Editing a minibinder against a DUF3078 domain-containing protein

A surface that mixes greasy and charged groups poses a chemical problem: a binder must cover the hydrophobic patches without leaving polar groups stranded. The DUF3078 domain-containing protein from Cytophagales presented such a site, built mostly of strands, to a two-helix binder of 63 residues. All structures and binding effects described here were computed, and however reasonable they look, none was measured.

Target sequence: MLCKTLYAAALVGCTLTAAAQDPTTTQVTTNFKDTVSVKKDTTYWQKSITGGINLNQASFSNWVGGGVNSIAIGGVVAARALYEKGKTSWDNTADFQLGYITQRGVTRKSSDQLIIISVVGHKIAPKWDLFASGTFNSFFAPGFVYDKLPAGRSDFKVSSFFAPAQLTLAWGVAYKPNDEFSLRLSPFAPRFTFLADDAVRYRTGADGVIIPDPTAKAYGVEAGKSSRSEWLSLQLQAVWNKKLSENISLNARYQLYANYQTLSAIDHRVDLLLTAKLNRYLSTTFGVIALYDKDFFDGLQIQQSLGIGLIYNASTFRKK

Starting binder: MSEEQQEQRVAYRLFQQQDEQQVLARALAVMDDGSYSAEEKEKILRLYNKVRMSSAQGDSSSF

Structure prediction before any mutation:
Amino acid sequence: MLCKTLYAAALVGCTLTAAAQDPTTTQVTTNFKDTVSVKKDTTYWQKSITGGINLNQASFSNWVGGGVNSIAIGGVVAARALYEKGKTSWDNTADFQLGYITQRGVTRKSSDQLIIISVVGHKIAPKWDLFASGTFNSFFAPGFVYDKLPAGRSDFKVSSFFAPAQLTLAWGVAYKPNDEFSLRLSPFAPRFTFLADDAVRYRTGADGVIIPDPTAKAYGVEAGKSSRSEWLSLQLQAVWNKKLSENISLNARYQLYANYQTLSAIDHRVDLLLTAKLNRYLSTTFGVIALYDKDFFDGLQIQQSLGIGLIYNASTFRKK
Amino acid sequence: MSEEQQEQRVAYRLFQQQDEQQVLARALAVMDDGSYSAEEKEKILRLYNKVRMSSAQGDSSSF
Repeated sequence: MLCKTLYAAALVGCTLTAAAQDPTTTQVTTNFKDTVSVKKDTTYWQKSITGGINLNQASFSNWVGGGVNSIAIGGVVAARALYEKGKTSWDNTADFQLGYITQRGVTRKSSDQLIIISVVGHKIAPKWDLFASGTFNSFFAPGFVYDKLPAGRSDFKVSSFFAPAQLTLAWGVAYKPNDEFSLRLSPFAPRFTFLADDAVRYRTGADGVIIPDPTAKAYGVEAGKSSRSEWLSLQLQAVWNKKLSENISLNARYQLYANYQTLSAIDHRVDLLLTAKLNRYLSTTFGVIALYDKDFFDGLQIQQSLGIGLIYNASTFRKK
Repeated sequence: MSEEQQEQRVAYRLFQQQDEQQVLARALAVMDDGSYSAEEKEKILRLYNKVRMSSAQGDSSSF
């Protein structure tokens, strides 16, 4: 009896000692002050989990139809696993977003998304890579509208899990002349849009009332179908990341997406972000998004905003 | 890869979310305003959906 008890105690002691000597990324997420310990030895993986919170206020006092003040909070949890060995890289990210907005006393979910991106790259020359990527996004939970509904109806579901979801595959070449700029060109970047919930389909009545309509197209998916496929498309992406000073950074992104069957309606998007760090965790961010899609509206759509965020990073890495 | 790169990626995601919230606030204000036509109200809802769908298309490996 005592020998079995001492043997069991020794085994428990060994397992507790091993667990205490090998902290993981999940353990670090419960301790925001600590950096994650990196396991020594030959590993080609770098992993991180980073969280952030944003609080912003929107005001439209200069707009026709009056201004409406709102307060919004948002959060992101972002995980990354980067493999690098020789000329080959495999970059994987999974981001979860959740946000709420309060306007005129009504609080509603403003966003939720799961975004998964996987990129394989292989260096073929100085500054030039071949690449292949997959980008997946889906809404996570039901999204509702509460306004302009038929009599007797208090809400309407406009989005839910896999309604919509989108998958974009791309392969081509990447030009990376330095650590600040990259350009990717994919002559073939098929995109698939999924709609697993027909309850989100609606039409707009003459007075702007939202009327549920199972025969309506939703998110580009025709009634009676659960998906839309865009096989022959081109994608271009340019990213520029620059530190302007110790505490100020500039991030710019340009995205082009063109369906070869509708070249008159090329999608363009520019994101510009200027971030000023106020301390280790607190920053202020000013940004501009410009979007052009001729099929949607023949004119440039420009949005800009200013926000304050808290960001905490927990990572493991081997780089020096 | 550095902590700064990861923090910048999260800052970018928070900004995208912040932009989506701004467009939603505008859309809700337009929907409540009787001076806008049904067509204008439909356009702002479509803009909100377009912004949400296009935000996810960015490749995070270049952050």

Each design was made from the best design so far and compared with it. Residues belong to the binder unless marked as the target's.

1. Q6E, D19F, R26E and A29E together were predicted to weaken binding greatly. In the first helix, Q6 had hydrogen-bonded to target S48 and R80, D19 lay against target I289, A29 touched target V68, and R26 had no lasting partner. The variant could not be placed reliably, so contacts could not explain the loss.

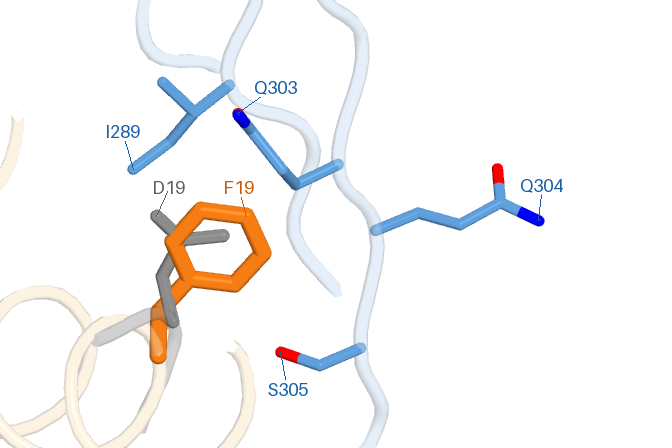
D19F, overlaid on the starting pose, near target I289, Q303 and S305, with the old side chain gray, the new one orange and target residues blue. The close-ups each come from a single predicted structure, whose polar contacts are dashed; the text goes by what most predictions agree on, which may be fewer bonds.

2. Q16N, A29L, N49Q and R52L left predicted binding about the same and were not kept. N16 gained a hydrogen bond to target R269, while positions 29 and 49 retained their partners. L52, like the arginine, rested on target F139 and bonded through its backbone to target Q113, suggesting that the charge was dispensable.

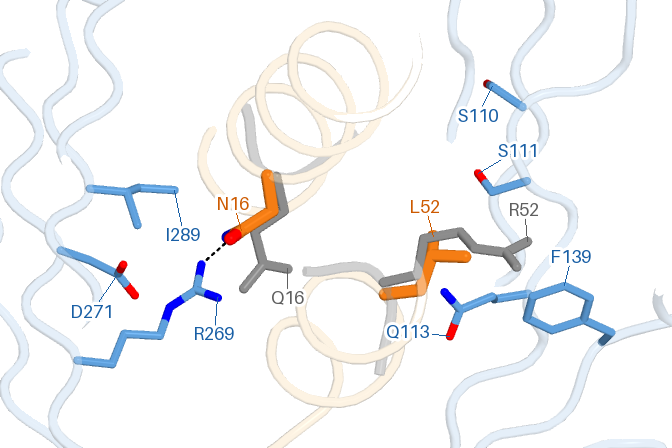
R52L and Q16N with target Q113, F139, R269 and D271.

3. D19M with V23L was predicted to strengthen binding, and this became the best design so far. Aspartate had held a charge against hydrophobic target I289; methionine spread across target V288, I289 and Q303 through S305. L23 touched target Q303 as valine had. The better chemical match at 19 was the likelier cause, though neither edit was tested alone.

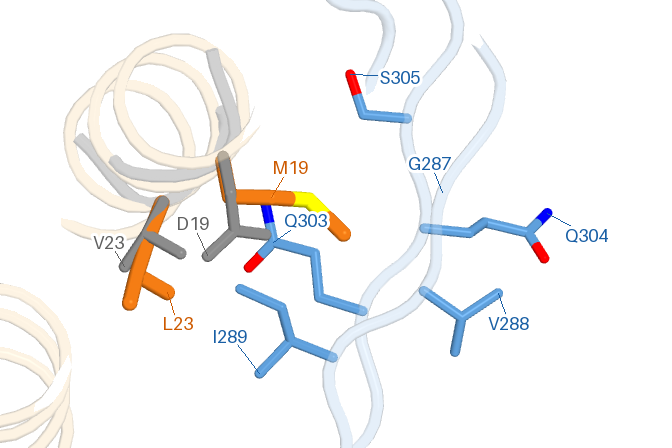
D19M and V23L with target V288, I289 and Q303 through S305.

4. A25L, Y36M and S54Y weakened predicted binding. Position 25 moved from target F60 to I101, and loop position 36 lost its faint contact. In the second helix, Y54 gave up serine's hydrogen bond to target R269 and reached target D267 and L291 instead, possibly a poor trade.

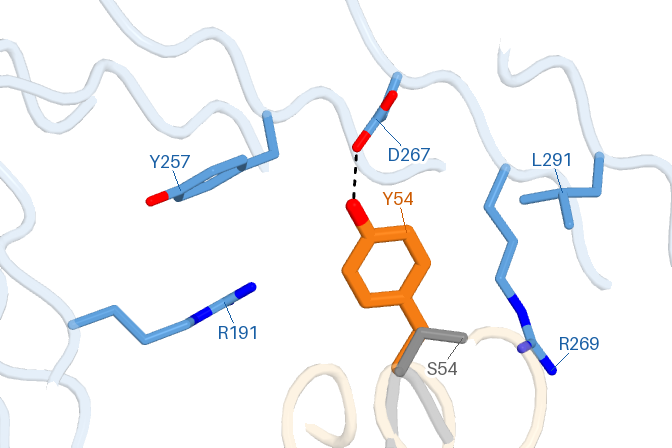
S54Y with target D267, R269 and L291.

5. With V10W, E20N and Q57E, predicted binding fell sharply. W10 left target I311 for V76 and A78, N20 had no stable partner, and E57 formed a salt bridge with target R191. The pose shifted and R9 lost its salt bridge to target D95, perhaps because the bulky tryptophan displaced the helix.

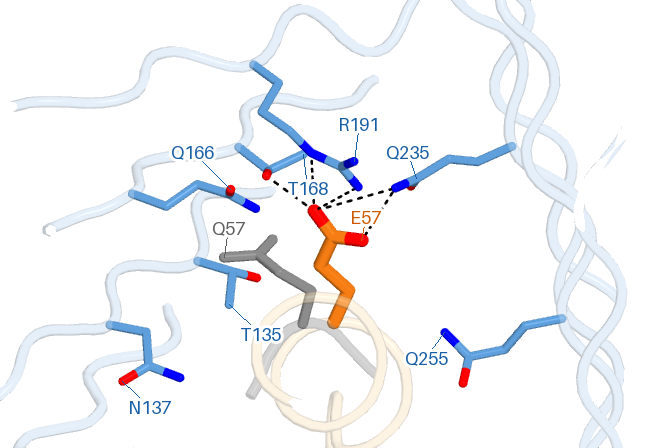
Q57E with target T135, T168, R191 and Q235.

6. V10M, Q18N, D59A and S60A made no clear difference to predicted binding and were set aside. Flexible M10 kept target T50 and I311 while extending to target G52, V76 and A78. N18 switched its hydrogen bond from target N54 to S305. A59 stayed peripheral, and A60's backbone bonded to target R253. The extra contacts brought no evident net benefit.

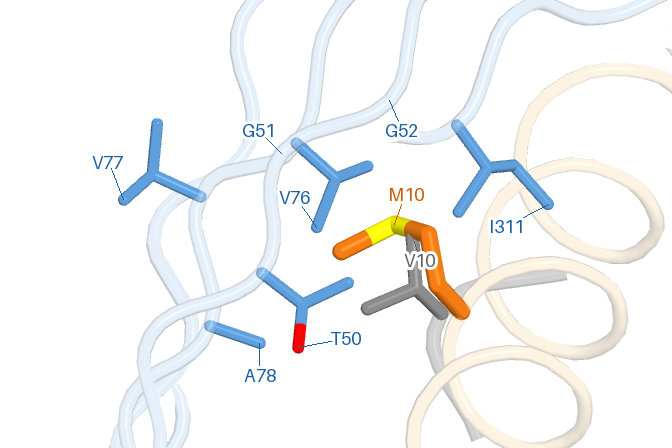
V10M with target T50, G52, V76, A78 and I311.

7. Q6E, Q16N, L47F and G58S were predicted to strengthen binding, and all were carried forward. E6 traded hydrogen bonds for a salt bridge with target R80, N16 bonded to target R269, and S58 remained marginal. F47 covered target L291 and Q301 through Q303, where leucine had met target F297 and Q301. Charge pairing and broader packing may both have helped.

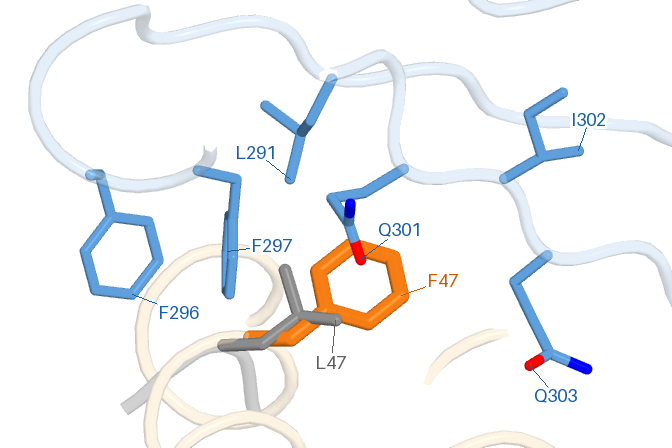
L47F with target L291, F297 and Q301 through Q303.

8. The combination of Q17L, M19F and F63Q was predicted to weaken binding. Leucine could not replace Q17's hydrogen bonds to target S111 and the backbone of target G75 and L98. F19 turned from target Q304 and S305 toward W63 and L291, and terminal Q63 bonded to target D91. Unsatisfied polar groups around 17 were one plausible cost.

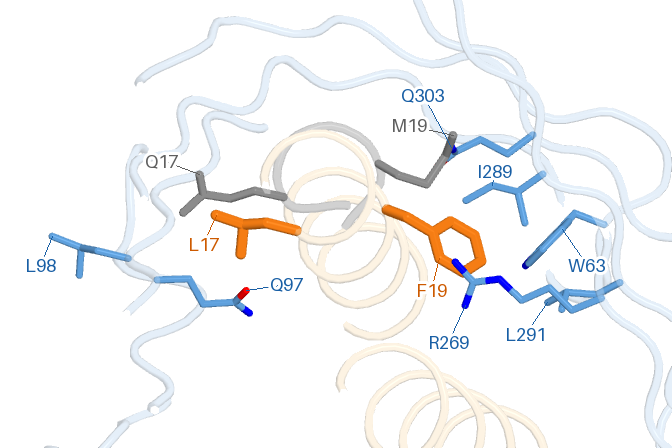
Q17L and M19F with target W63, Q97, L98, I289 and L291.

9. V10T, R13Q, F15I and K50Q brought a large drop in predicted binding. T10 kept valine's partners, but I15 lost target G287 and I289. Glutamines reduced R13's salt bridge with target D95, and K50's with target D267 and D293, to hydrogen bonds with target D95 and D293. Neutral amides probably served these acidic sites less well.

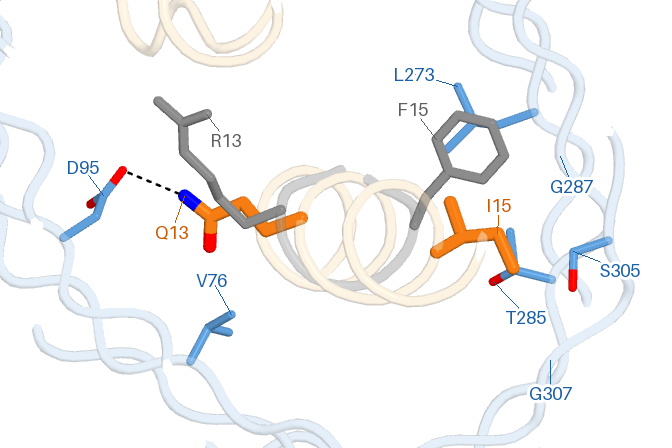
F15I and R13Q with target V76, D95, L273 and G287.

10. A11M, F15L, K43Y and S54D were predicted to weaken binding severely. M11 added packing against target T285 and I311, and Y43 against target F296. However, L15 no longer reached target D271 or I289, and D54 lost serine's hydrogen bonds to target Q255 and R269. Those losses may have outweighed the gains.

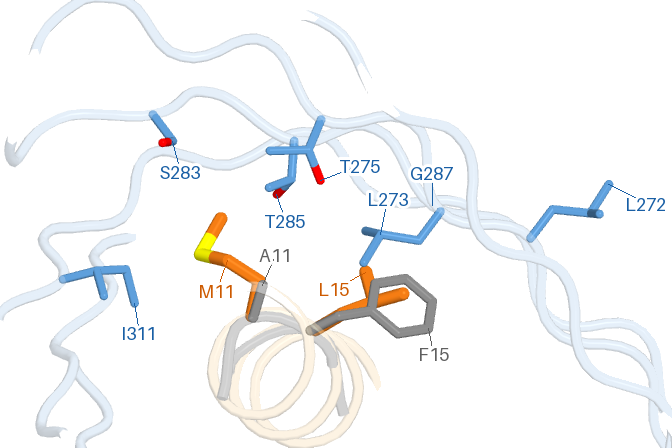
F15L and A11M with target L273, T285, G287 and I311.

11. After M1Y, E3K, Y12L and Q18E, predicted binding was much weaker. Y1 stayed beside target R80, and K3 beside target N313. L12 retained target L273 but lost tyrosine's packing on target R253 and hydrogen bond to target D271. E18 lost a bond to the backbone of target T285, plausibly because a carboxylate cannot donate one.

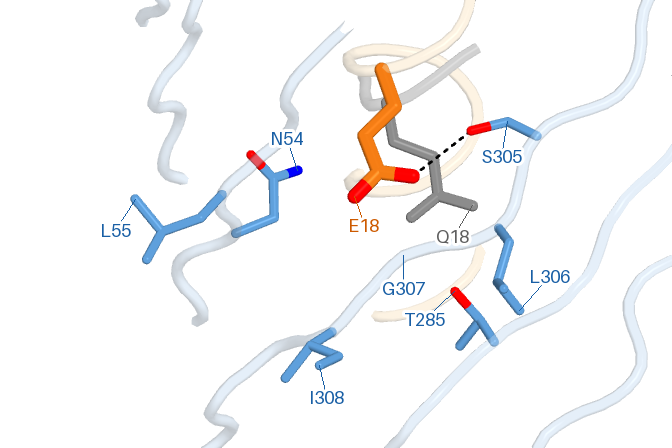
Q18E with target N54, T285 and S305.

12. R9Y, M31Q, K41R and F63D lowered predicted binding. Y9 replaced a salt bridge to target D95 with a hydrogen bond, and nearby E6 lost its pairing with target R80, which together may explain the decline. Q31 moved from target G208 to D147, R41 lost a bond to the backbone of target D207, and D63 made little contact.

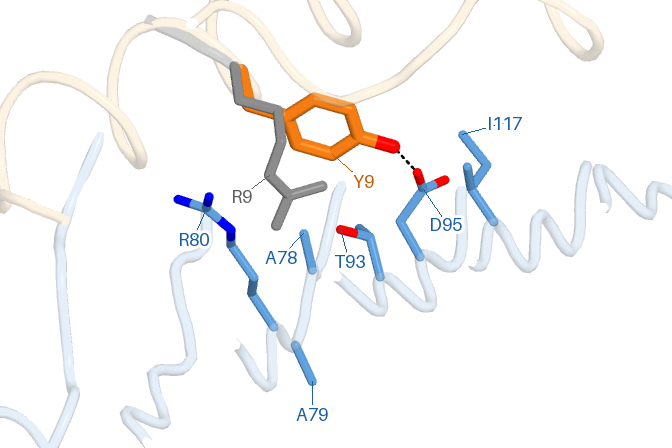
R9Y with target A78, R80, T93 and D95.

13. E3Q, Q18V and R52V had no appreciable effect on predicted binding and were not adopted. Q3 stayed on target N313, and V52 on target F139. V18 exchanged hydrogen bonds for packing against target N54, N56 and G307, suggesting that this position did not require a polar side chain.

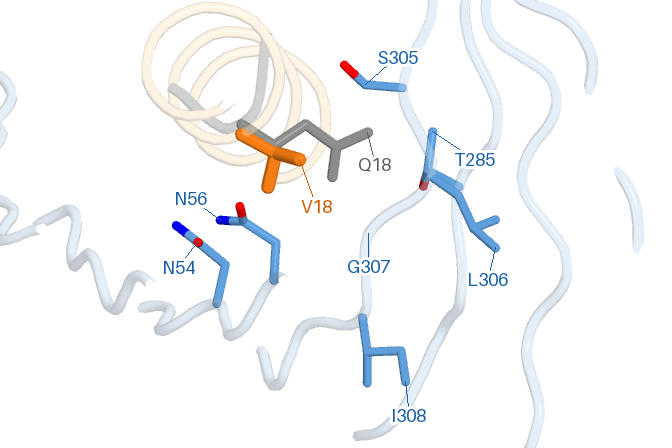
Q18V with target N54, N56, S305 and G307.

14. E7R, D59A and F63Q were predicted to strengthen binding, giving a new best design so far. Despite the like charge of nearby target K277, R7 added hydrogen bonds to the backbone of target R280 and I311. A59 loosened its contact with target I117. Q63 left target S182 and V239, hydrogen-bonding to target T93 and R184. D59A and F63Q had each appeared earlier without a gain, which pointed to R7 or the combination without isolating either.

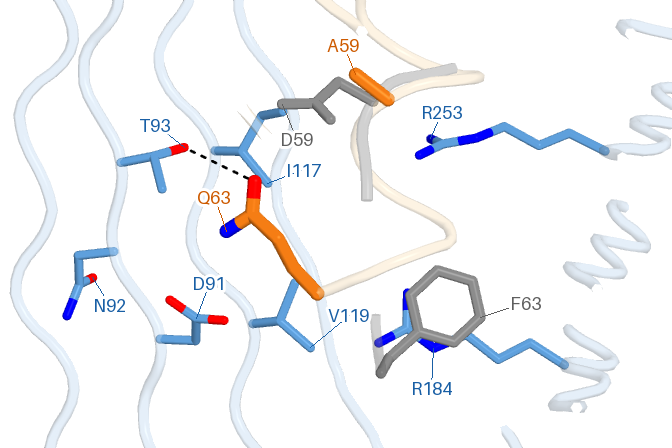
F63Q and D59A with target D91, T93, I117 and R184.

15. L14A, L24V, L28E and N49K were predicted to weaken binding drastically. L14 had filled the space among target G52, I53, N54, V76 and I311. L24 had touched target S110, L28 target Q103 and R108, and N49 very little. No dependable pose emerged, so lost hydrophobic bulk remained only a guess at the cause.

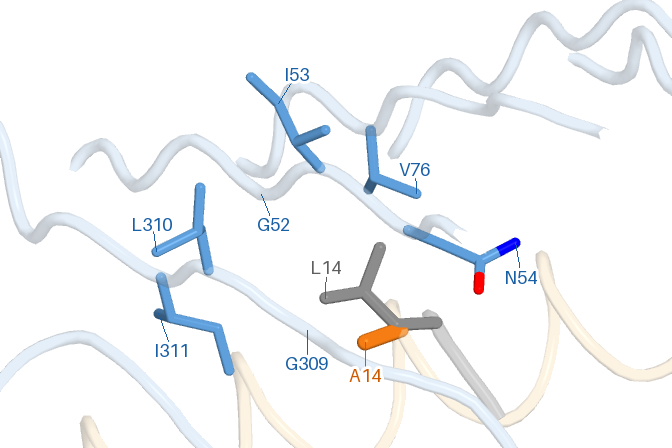
L14A, overlaid on the earlier pose, with target G52, I53, V76 and I311.

16. A11L, R13E, L23V and F47N weakened predicted binding. L11 gained packing against target T275, S283 and I311, and V23 still touched target Q303. E13 faced target D95 with a like charge, while N47 kept only target Q301 from phenylalanine's broad patch. Repulsion and lost packing were both likely contributors.

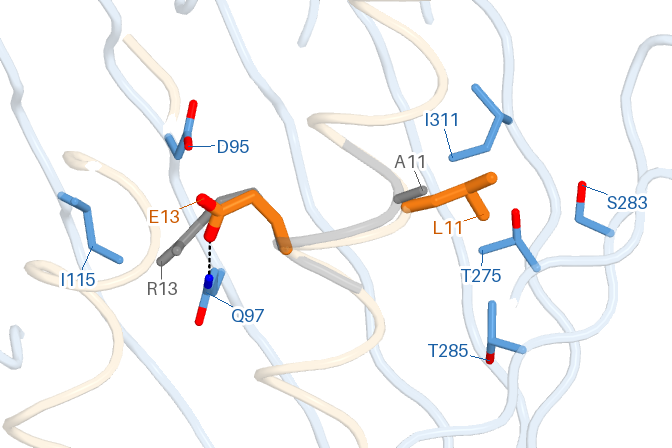
R13E and A11L with target D95, Q97, T275 and I311.

Design 14 was the best overall, with a confidently modelled interface and predicted binding far stronger than at the start. It carried Q6E, E7R, Q16N, D19M, V23L, L47F, G58S, D59A and F63Q.

Final binder: MSEEQERQRVAYRLFNQQMEQQLLARALAVMDDGSYSAEEKEKILRFYNKVRMSSAQSASSSQ

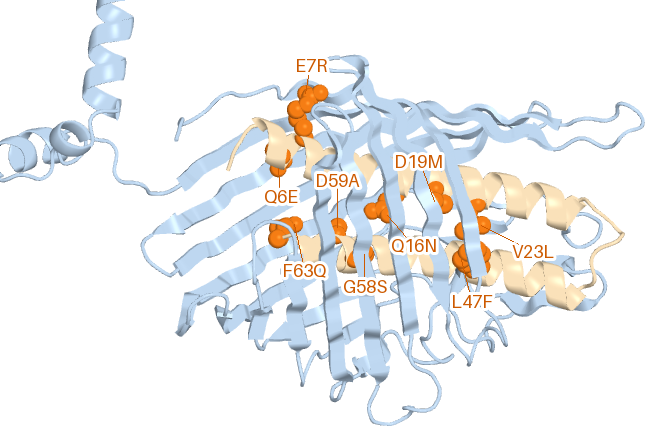
The final complex, with the target pale blue, the binder pale orange and the side chains that differ from the start as orange spheres.

Because edits came in groups, the preferences at single positions are inferences. The predictions favor a hydrophobic core against the target's strands: valine or methionine at 10, leucine at 14, phenylalanine at 15 and 47, and methionine at 19. Around it they favor matched charges, with R9 and R13 at target D95, K50 at target D267 and D293, and E6 at target R80. Y12, Q17, S54 and probably R7 supply useful hydrogen bonds, while 18 and 52 tolerate several uncharged side chains. The changes to avoid appear to be shrinking the core residues, placing tryptophan at 10 or phenylalanine at 19, putting an acid at 13, 18 or 19, and giving up established polar partners for extra bulk.